The target is the toxin-antitoxin biofilm protein TabA from a Spirochaetales bacterium.

Target sequence: MLLDEYKDKDKSMIFDSLDKLPFYLQHLPSLQTVMDVLGKVDLLESSPGFHNTDNPLVRYNIIDYTSVDIRNPLEIHRREADVQIVLIGEELAITAPRSESVNAGPYDEQKDAAFFDCDATMQMTLRPGLFALFFPGEPHRGNIVLKQPTVCRKVVFKLTLATD

Starting binder sequence: MSEEEEIRELAEEVLEIIKEKLKKRPDDPEYRFLKFVIKIYERSGDDPREYLRILERLLARIEEAEQ

Computed backbone of the complex, before any changes:
């Protein structure tokens, strides 16, 4: 049994409007913590960087950035799912099928990440009101210019799925 | 007035109904989440028709939660 890796590789990323986040609770109960943080915490006034929550399976990262036209490398995680929500600005996010991750570089245990170059097969616009959820093993990259370099803030929730 | 302005006025009416309902349970976790959702959509500058659809879905969720 792979206690430190996500076991259910049949699940696929979700891209939807933010108001529909509750419909996905039956897939991922930890989304309740995501909703609670979004409702309780003033994320626009939060400091950049990682923050803990009352749920040991959920933390979040506040990221201030300017979008850039750099589309590689993509990244994968082994233990955590990402819920990515743009709070200010807009970005392009890209993804590829899990099968593309066979060429991933060395896995960084502390970041729960590995990186590699590949051609993305899907892209989506992330802007306020939308969310993207990437499961472990799914290649993704964000912070990409949509129309022009844009100053942005986003929150990325990390949901630990690789447990007993 | 234009169709777009009529839609914005209807959206404002639905929004006020939502805001009054949300005041009744200010500490409810779902109501707090819905307040955040409204706040973020107000900033987006999206299509007025899509904004109205979102507000109508939010009102339906609130009414479901009141049962």
């Amino acid at each position: 049994m792979l206690l430190d890796e996500y076991k259910d590789k049949d699940k696929s990323m979700i891209f939807d409007s933010l108001d529909k986040l509750p419909f996905y609770l039956q897939h991922l109960p930890s989304l309740q913590t995501v909703m609670d943080v979004l409702g309780k915490v003033d994320l626009l006034e939060s400091s950049p960087g990682f923050h803990n929550t009352d749920n040991p399976l959920v933390r979040y990262n506040i990221i201030d950035y300017t979008s850039v036209d750099i589309r590689n490398p993509l990244e994968i995680h082994r233990r955590e799912a990402d819920v990515q929500i743009v709070l200010i600005g807009e970005e392009l996010a890209i993804t590829a099928p899990r099968s593309e991750s066979v060429n991933a570089g060395p896995y960084d245990e502390q970041k729960d990440a590995a990186f590699f170059d590949c051609d993305a097969t899907m892209q989506m616009t992330l802007r306020p009101g939308l969310f993207a959820l990437f499961f472990p093993g799914e290649p993704h990259r964000g912070n990409i210019v949509l129309k022009q370099p844009t100053v942005c803030r986003k929150v990325v929730f990390k949901l630990t799925l690789a447990t007993d | 007035m234009s169709e777009e302005e009529e839609i914005r006025e209807l959206a404002e009416e639905v929004l006020e109904i939502i805001k009054e309902k949300l005041k009744k349970r200010p500490d409810d976790p779902e109501y707090r989440f819905l307040k955040f959702v409204i706040k973020i959509y107000e900033r987006s500058g999206d299509d007025p028709r899509e904004y109205l659809r979102i507000l109508e879905r939010l009102l339906a969720r609130i009414e479901e939660a009141e049962q």

All structures and binding effects here were computed, not measured, and would need testing at the bench.

## Variant 1: Ile40

The first mutation was isoleucine 40 to methionine, in the binder's second helix, where Ile40 lay against target Leu87 and Pro128. It was predicted to strengthen binding, and the variant became the parent, the design on which further mutations were made. Met40 kept both contacts and added target Leu18, probably because its longer, unbranched chain reached further across this hydrophobic patch. Binder Val37 also picked up target Leu18, and binder Arg43 met target Pro128.

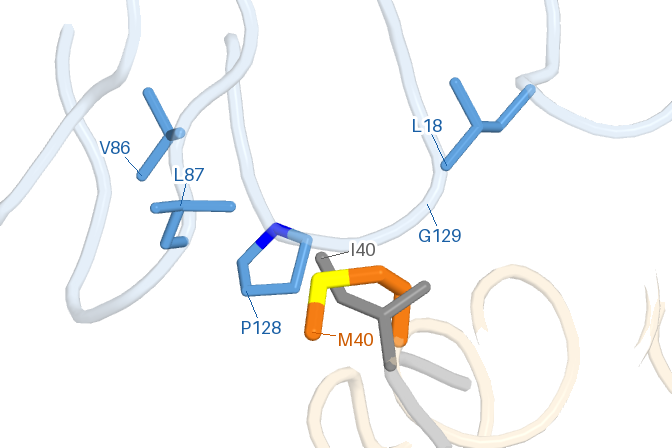
Isoleucine 40 to methionine, with the old side chain gray, the new one orange, and target residues including Leu18, Leu87 and Pro128 blue. These views use one predicted model apiece and draw its polar contacts as dashes; the text goes by what most predictions agree on, which may be fewer bonds.

## Variant 2: Phe36

Phenylalanine 36 to methionine replaced a helix 2 ring nestled among target Leu18, Leu38 and Leu87. The predicted effect was strongly negative. The binder could no longer be placed reliably, suggesting that these leucines need a broad, rigid ring and that hydrophobicity alone is insufficient.

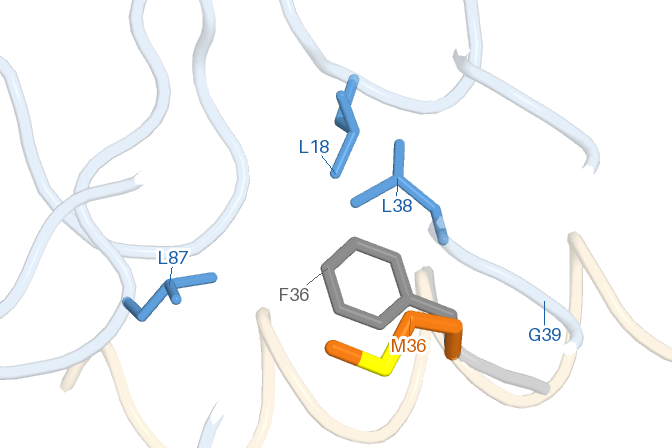
Phenylalanine 36 to methionine, beside target Leu18, Leu38 and Leu87.

## Variant 3: Pro29, Met40, Tyr41 and Ile54

This variant combined proline 29 to alanine, methionine 40 to glutamine and tyrosine 41 to lysine in helix 2 with isoleucine 54 to glycine in helix 3. Pro29 had grazed target Asp36, Met40 had covered its hydrophobic patch, Tyr41 had hydrogen-bonded to target Leu18, Asp19 and Gly129, and Ile54 had rested on target Asp19.

Predicted binding was essentially unchanged, and the parent stayed. Gln40 kept methionine's contacts and bonded to the target's Gly129 backbone, while binder Ser44 gained a backbone hydrogen bond to target Arg127. Ala29 and Lys41 touched the target only lightly, and Gly54 made no lasting contact. Gains and losses may have cancelled.

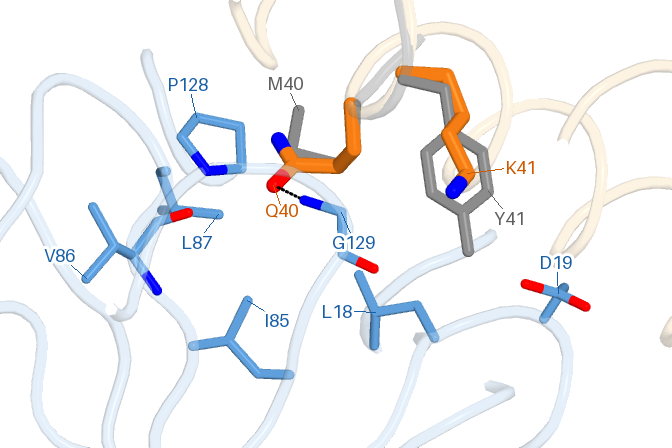
Methionine 40 to glutamine and tyrosine 41 to lysine, near target Leu18, Asp19, Leu87, Pro128 and Gly129.

## Variant 4: Arg32

Arginine 32 to tryptophan altered an early helix 2 residue that leaned on target Gly39. The variant was much less likely to bind, by the model. Trp32 still touched Gly39 and added target Lys40, so the contacts did not explain the drop. A bulky ring may simply fit poorly at this edge.

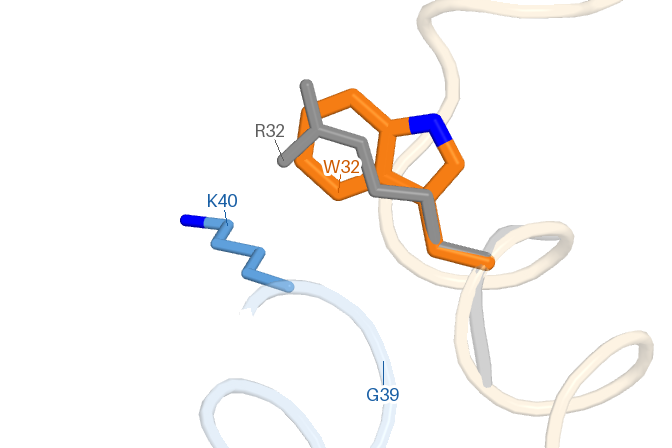
Arginine 32 to tryptophan, beside target Gly39 and Lys40.

## Variant 5: Val37, Met40, Tyr41 and Ile54

Valine 37 to tryptophan, methionine 40 to tyrosine, tyrosine 41 to leucine and isoleucine 54 to asparagine came together. Between them, the old residues had contacted target Leu18, Asp19, Leu87, Pro128 and Gly129. The set was computed to be highly unfavorable, and no trustworthy complex emerged. Two large rings could have crowded the center of the interface, though no single mutation could be blamed.

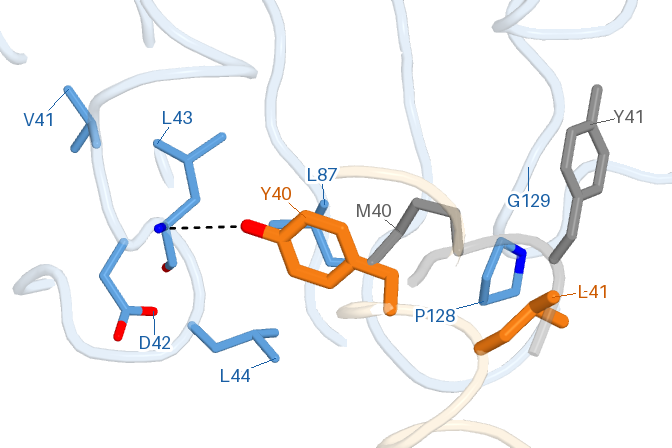
Methionine 40 to tyrosine and tyrosine 41 to leucine, with target residues including Leu44, Leu87 and Pro128.

## Variant 6: Arg32

Arginine 32 to glutamine revisited the binder residue next to target Gly39. The predicted effect was neutral, and the mutation was not kept. Gln32 held that contact, so a positive charge seemed unnecessary here. Elsewhere, binder Arg43 lost a hydrogen bond to the target's Leu87 backbone at no evident cost.

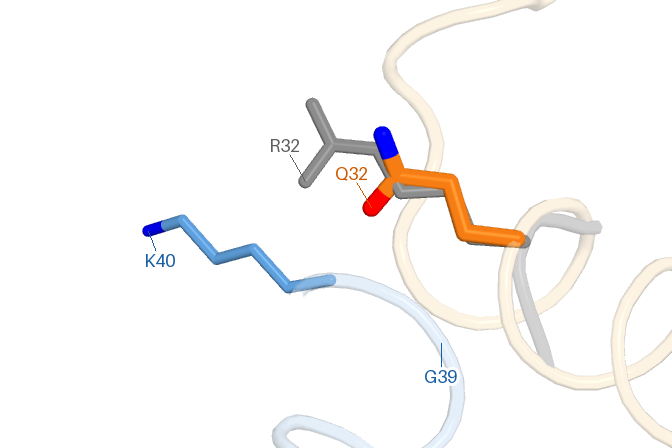
Arginine 32 to glutamine, beside target Gly39 and Lys40.

## Variant 7: Val37

Valine 37 to tyrosine enlarged a residue in the middle of helix 2 that sat against target Leu18 and Asp19. This was predicted to weaken binding severely, and the model found no dependable docking. There was probably too little room for a ring, which would also fit the result for the set containing Trp37.

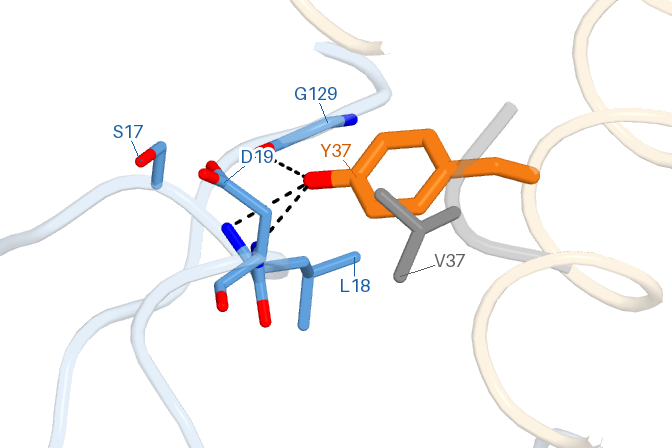
Valine 37 to tyrosine, near target Ser17, Leu18, Asp19 and Gly129.

## Variant 8: Phe33

Phenylalanine 33 to tyrosine added a hydroxyl to the helix 2 ring lying on target Leu21, Pro22, Met35 and Leu38. The variant was about as likely to bind as the parent, by the model, and Phe33 stayed. Tyr33 preserved those contacts and hydrogen-bonded to the target's Leu18 backbone. That bond may only have repaid the cost of stripping water from the hydroxyl.

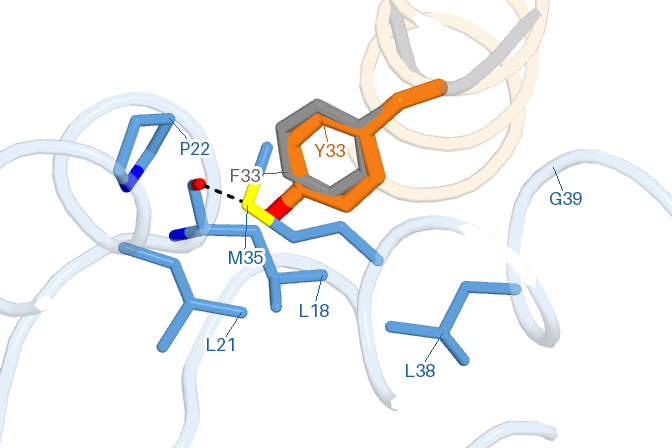
Phenylalanine 33 to tyrosine, among target Leu18, Leu21, Pro22, Met35 and Leu38.

## Variant 9: Met40

Methionine 40 to lysine put a charge where the binder met target Leu18, Leu87 and Pro128. It was computed to be very unfavorable, leaving the binder's placement uncertain. Lysine is long and unbranched like methionine, so the likely trouble was burying its charge against a nonpolar surface.

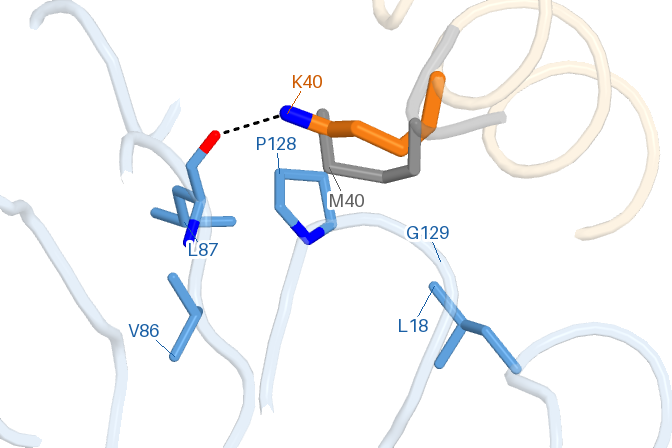
Methionine 40 to lysine, facing target Leu18, Leu87 and Pro128.

## Variant 10: Glu30, Ser44, Asp46 and Arg61

The mutations were glutamate 30 to phenylalanine and serine 44 to glycine in helix 2, aspartate 46 to proline in the following loop, and arginine 61 to glutamine in helix 3. Glu30 had lacked a stable partner, Ser44 had brushed target Arg127 and Pro128, Asp46 had formed a salt bridge with that arginine, and Arg61 had rested on target Pro22.

The predicted effect was positive, and all four passed into the new parent. Phe30 lay on target Met35, and Gln61 hydrogen-bonded to the target's Asp19 backbone. Gly44 kept a light touch, while Pro46 gave up the salt bridge. Added hydrophobic contact, the new bond or a stiffer loop could each have helped, but the variant did not separate them.

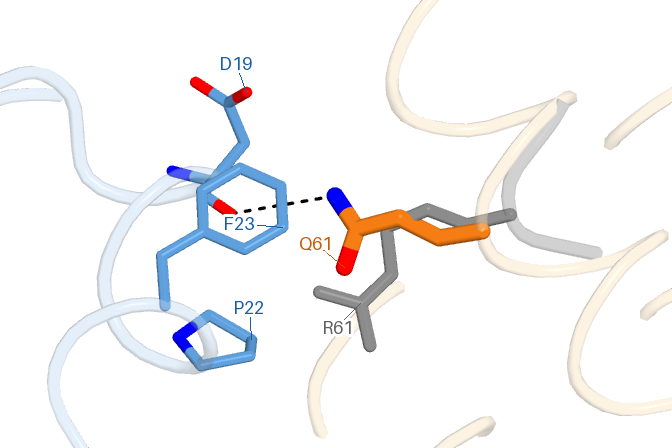
Arginine 61 to glutamine, near target Asp19, Pro22 and Phe23.

## Variant 11: Met40

Methionine 40 to valine shortened the side chain spanning target Leu18, Leu87 and Pro128. It was predicted to weaken binding. Val40 reached only Pro128, and binder Tyr41, Arg43 and Leu58 each lost contact with part of the site. A short, branched residue apparently could not bridge to the leucines.

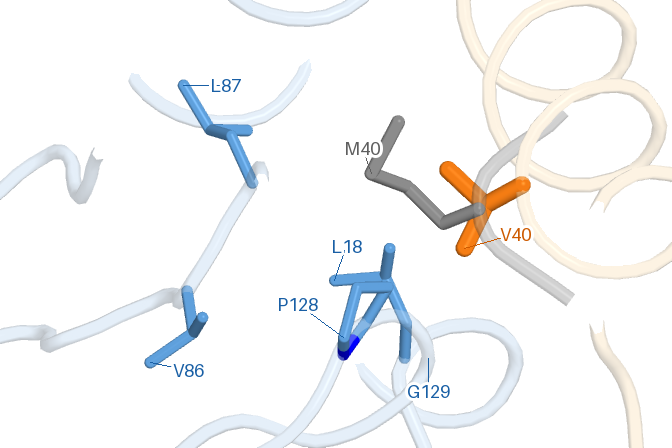
Methionine 40 to valine, facing target Leu18, Leu87 and Pro128.

## Variant 12: Met40

Methionine 40 to proline changed the residue over that same patch. The variant was less likely to bind, by the model. Pro40 touched target Pro128 and Gly129 but neither leucine, and binder Tyr41 lost its hydrogen bonds to target Leu18 and Asp19. Short reach was again a plausible cause, perhaps compounded by proline distorting the helix.

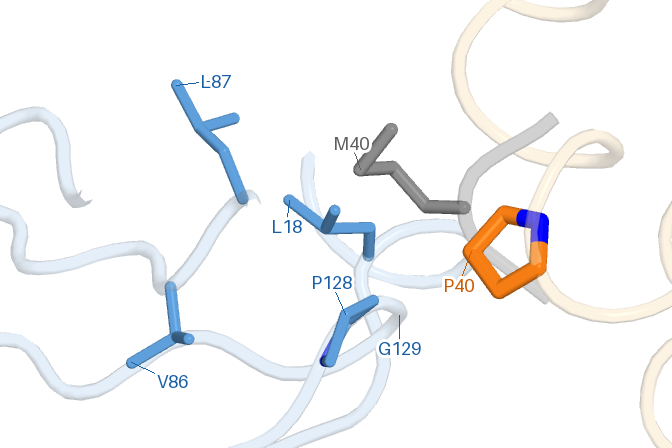
Methionine 40 to proline, with target Leu18, Leu87, Pro128 and Gly129.

## Variant 13: Arg43

Arginine 43 to tyrosine, late in helix 2, replaced a residue that bonded to the target's Leu87 backbone and lay along target Pro128. The mutation was computed to be unfavorable. Tyr43 retained only the proline contact. Since variant 6 had lost the same hydrogen bond harmlessly, the missing charge or the stiffer ring may have mattered too.

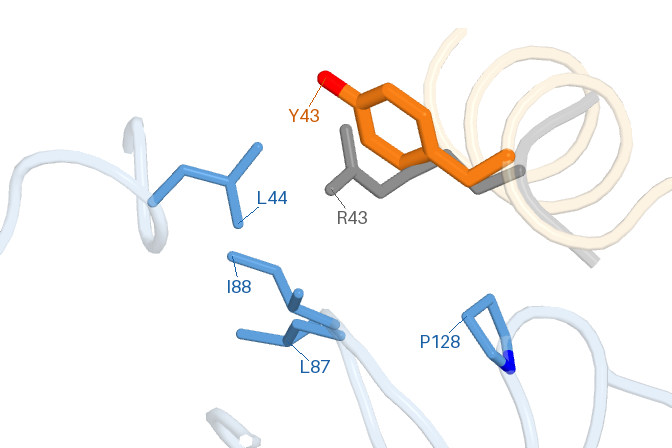
Arginine 43 to tyrosine, near target Leu44, Leu87, Ile88 and Pro128.

## Variant 14: Arg57

Arginine 57 to histidine altered a helix 3 residue that formed a salt bridge with target Asp19, bonded to target Ser17 and lay against the like-charged target Lys20. Predicted binding held level, and the parent was retained. His57 hydrogen-bonded to Asp19 and touched target Lys20 and Phe23, while binder Tyr41 traded its bond to the Asp19 backbone for one to Ser17. New contacts and less repulsion may have offset the lost salt bridge.

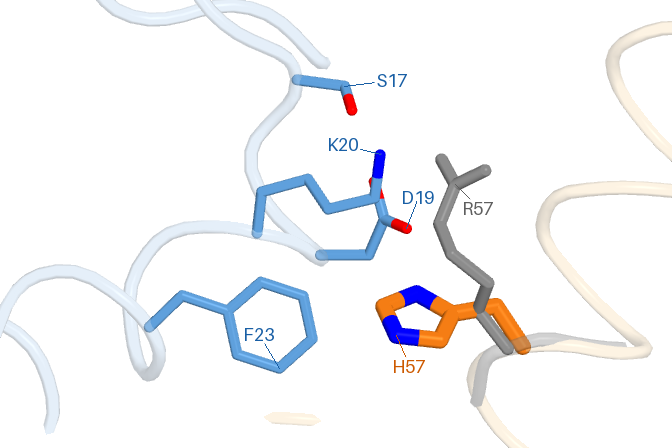
Arginine 57 to histidine, beside target Ser17, Asp19, Lys20 and Phe23.

## Variant 15: Phe36, Val37, Tyr41 and Arg57

This variant joined phenylalanine 36 to methionine, valine 37 to leucine, tyrosine 41 to arginine and arginine 57 to isoleucine. Phe36 had occupied the target's leucine cluster, and the others had surrounded target Asp19. The predicted effect was sharply negative. The binder adopted a different pose, with Ile57 on target Pro149, Thr150 and Val151 and the other new residues making little or no contact. Met36 had been very damaging alone and might have sufficed here.

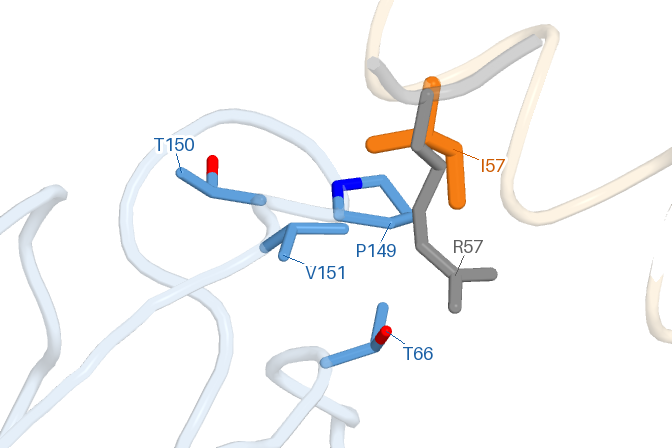
Arginine 57 to isoleucine, with the old binder laid onto the new pose, near target Pro149, Thr150 and Val151.

## Variant 16: Ile54

Isoleucine 54 to valine trimmed a helix 3 residue resting on target Asp19. It was computed to be neutral and was not carried forward. Val54 maintained the contact. Binder Tyr41 lost its hydrogen bonds to target Leu18 and Asp19, suggesting that they contributed little overall.

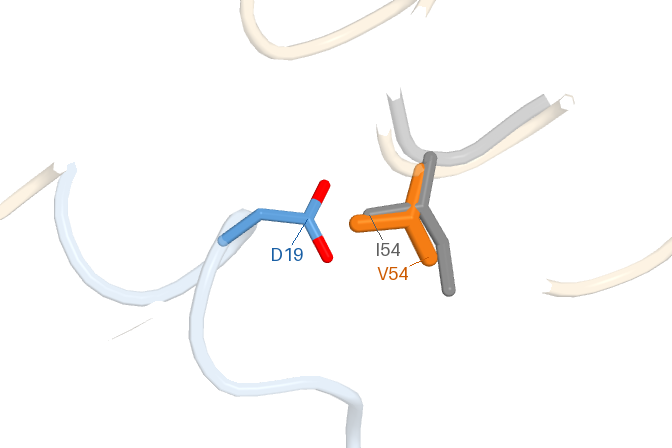
Isoleucine 54 to valine, beside target Asp19.

## Variant 17: Gln61

Glutamine 61 to leucine removed the helix 3 amide that bonded to the target's Asp19 backbone. Predicted binding was much the same, so Gln61 stayed. Leu61 settled against target Phe23, and binder Tyr41 also lost its bond to the Asp19 backbone. Nonpolar contact seemed an even exchange for polar contact here.

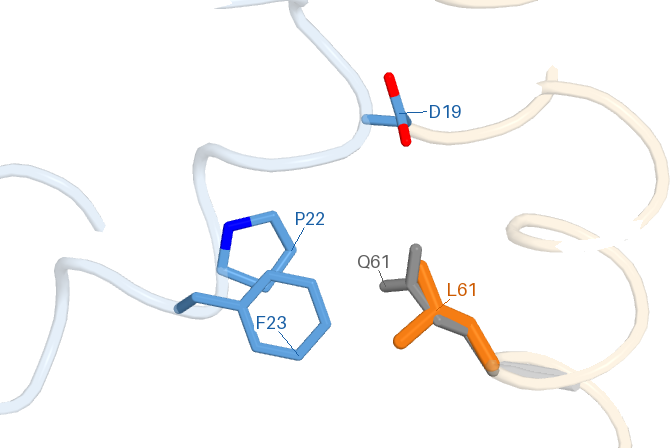
Glutamine 61 to leucine, near target Asp19, Pro22 and Phe23.

## Variant 18: Phe36, Met40, Arg43 and Gln61

Phenylalanine 36 to aspartate was combined with methionine 40 to isoleucine, arginine 43 to isoleucine and glutamine 61 to leucine. The first three had together covered target Leu18, Leu38, Leu87 and Pro128, and Gln61 had bonded to target Asp19. The variant was far less likely to bind, by the model, and had no well-defined binding position. A carboxylate among leucines was the likeliest culprit, although its effect was not isolated.

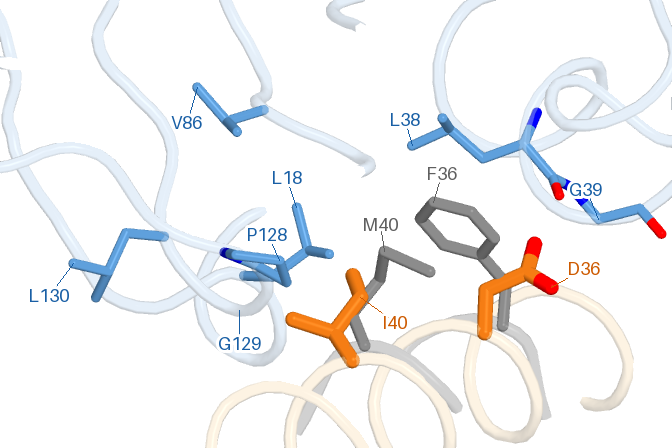
Methionine 40 to isoleucine and phenylalanine 36 to aspartate, with the variant laid onto the parent's pose, near target Leu18, Leu38 and Pro128.

## Variant 19: Tyr41

Tyrosine 41 to threonine removed a helix 2 ring that lay against target Asp19 and Gly129 and hydrogen-bonded to the target's Leu18 backbone and to both backbone and side chain of Asp19. The mutation was predicted to strengthen binding and was kept. Thr41 merely skimmed Gly129, so its contacts did not explain the gain. A smaller residue may have relieved crowding around Asp19.

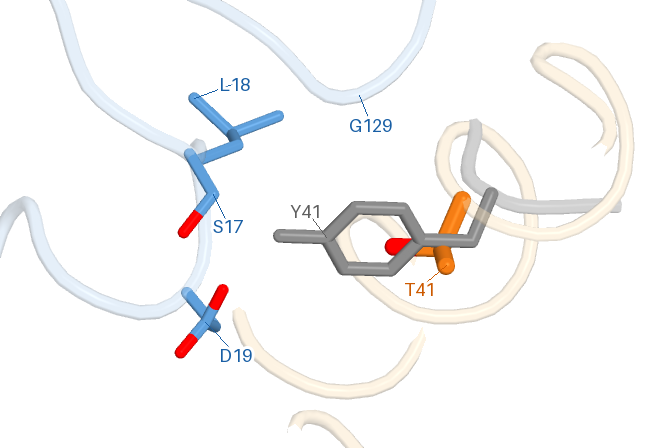
Tyrosine 41 to threonine, near target Ser17, Leu18, Asp19 and Gly129.

## The final design

Variant 19 was the best overall, with a confidently modelled interface and far better predicted binding than the start. It carried Met40 from variant 1, Phe30, Gly44, Pro46 and Gln61 from variant 10, and Thr41.

Final binder sequence: MSEEEEIRELAEEVLEIIKEKLKKRPDDPFYRFLKFVIKMTERGGPDPREYLRILERLLAQIEEAEQ

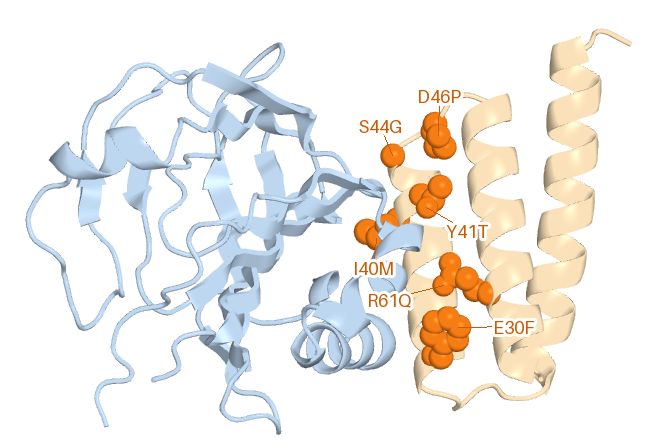
The final complex, with the target pale blue, the binder pale orange and side chains that differ from the start as orange spheres.

## What TabA wants from a binder

The predictions favored a hydrophobic face on binder helix 2. Its core was an aromatic ring at 33 over target Leu21, Pro22, Met35 and Leu38, phenylalanine at 36 among the target's leucines, and a compact valine at 37. Position 40 did best with a long, unbranched, uncharged chain reaching target Leu18, Leu87 and Pro128. Phenylalanine at 30 extended this face over target Met35, though it was only tested alongside binder Gly44, Pro46 and Gln61.

Around that core, the model preferred a flexible polar residue at binder position 32, threonine over tyrosine at 41, and arginine over tyrosine at 43. Helix 3, facing target Asp19, Lys20 and Phe23, was more forgiving, accepting valine at 54, histidine at 57 or leucine at 61. Individual hydrogen bonds were a poor guide to predicted binding. The changes to avoid were removing the ring at 36, adding bulky rings at 32 or 37, and placing lysine or a short side chain at 40.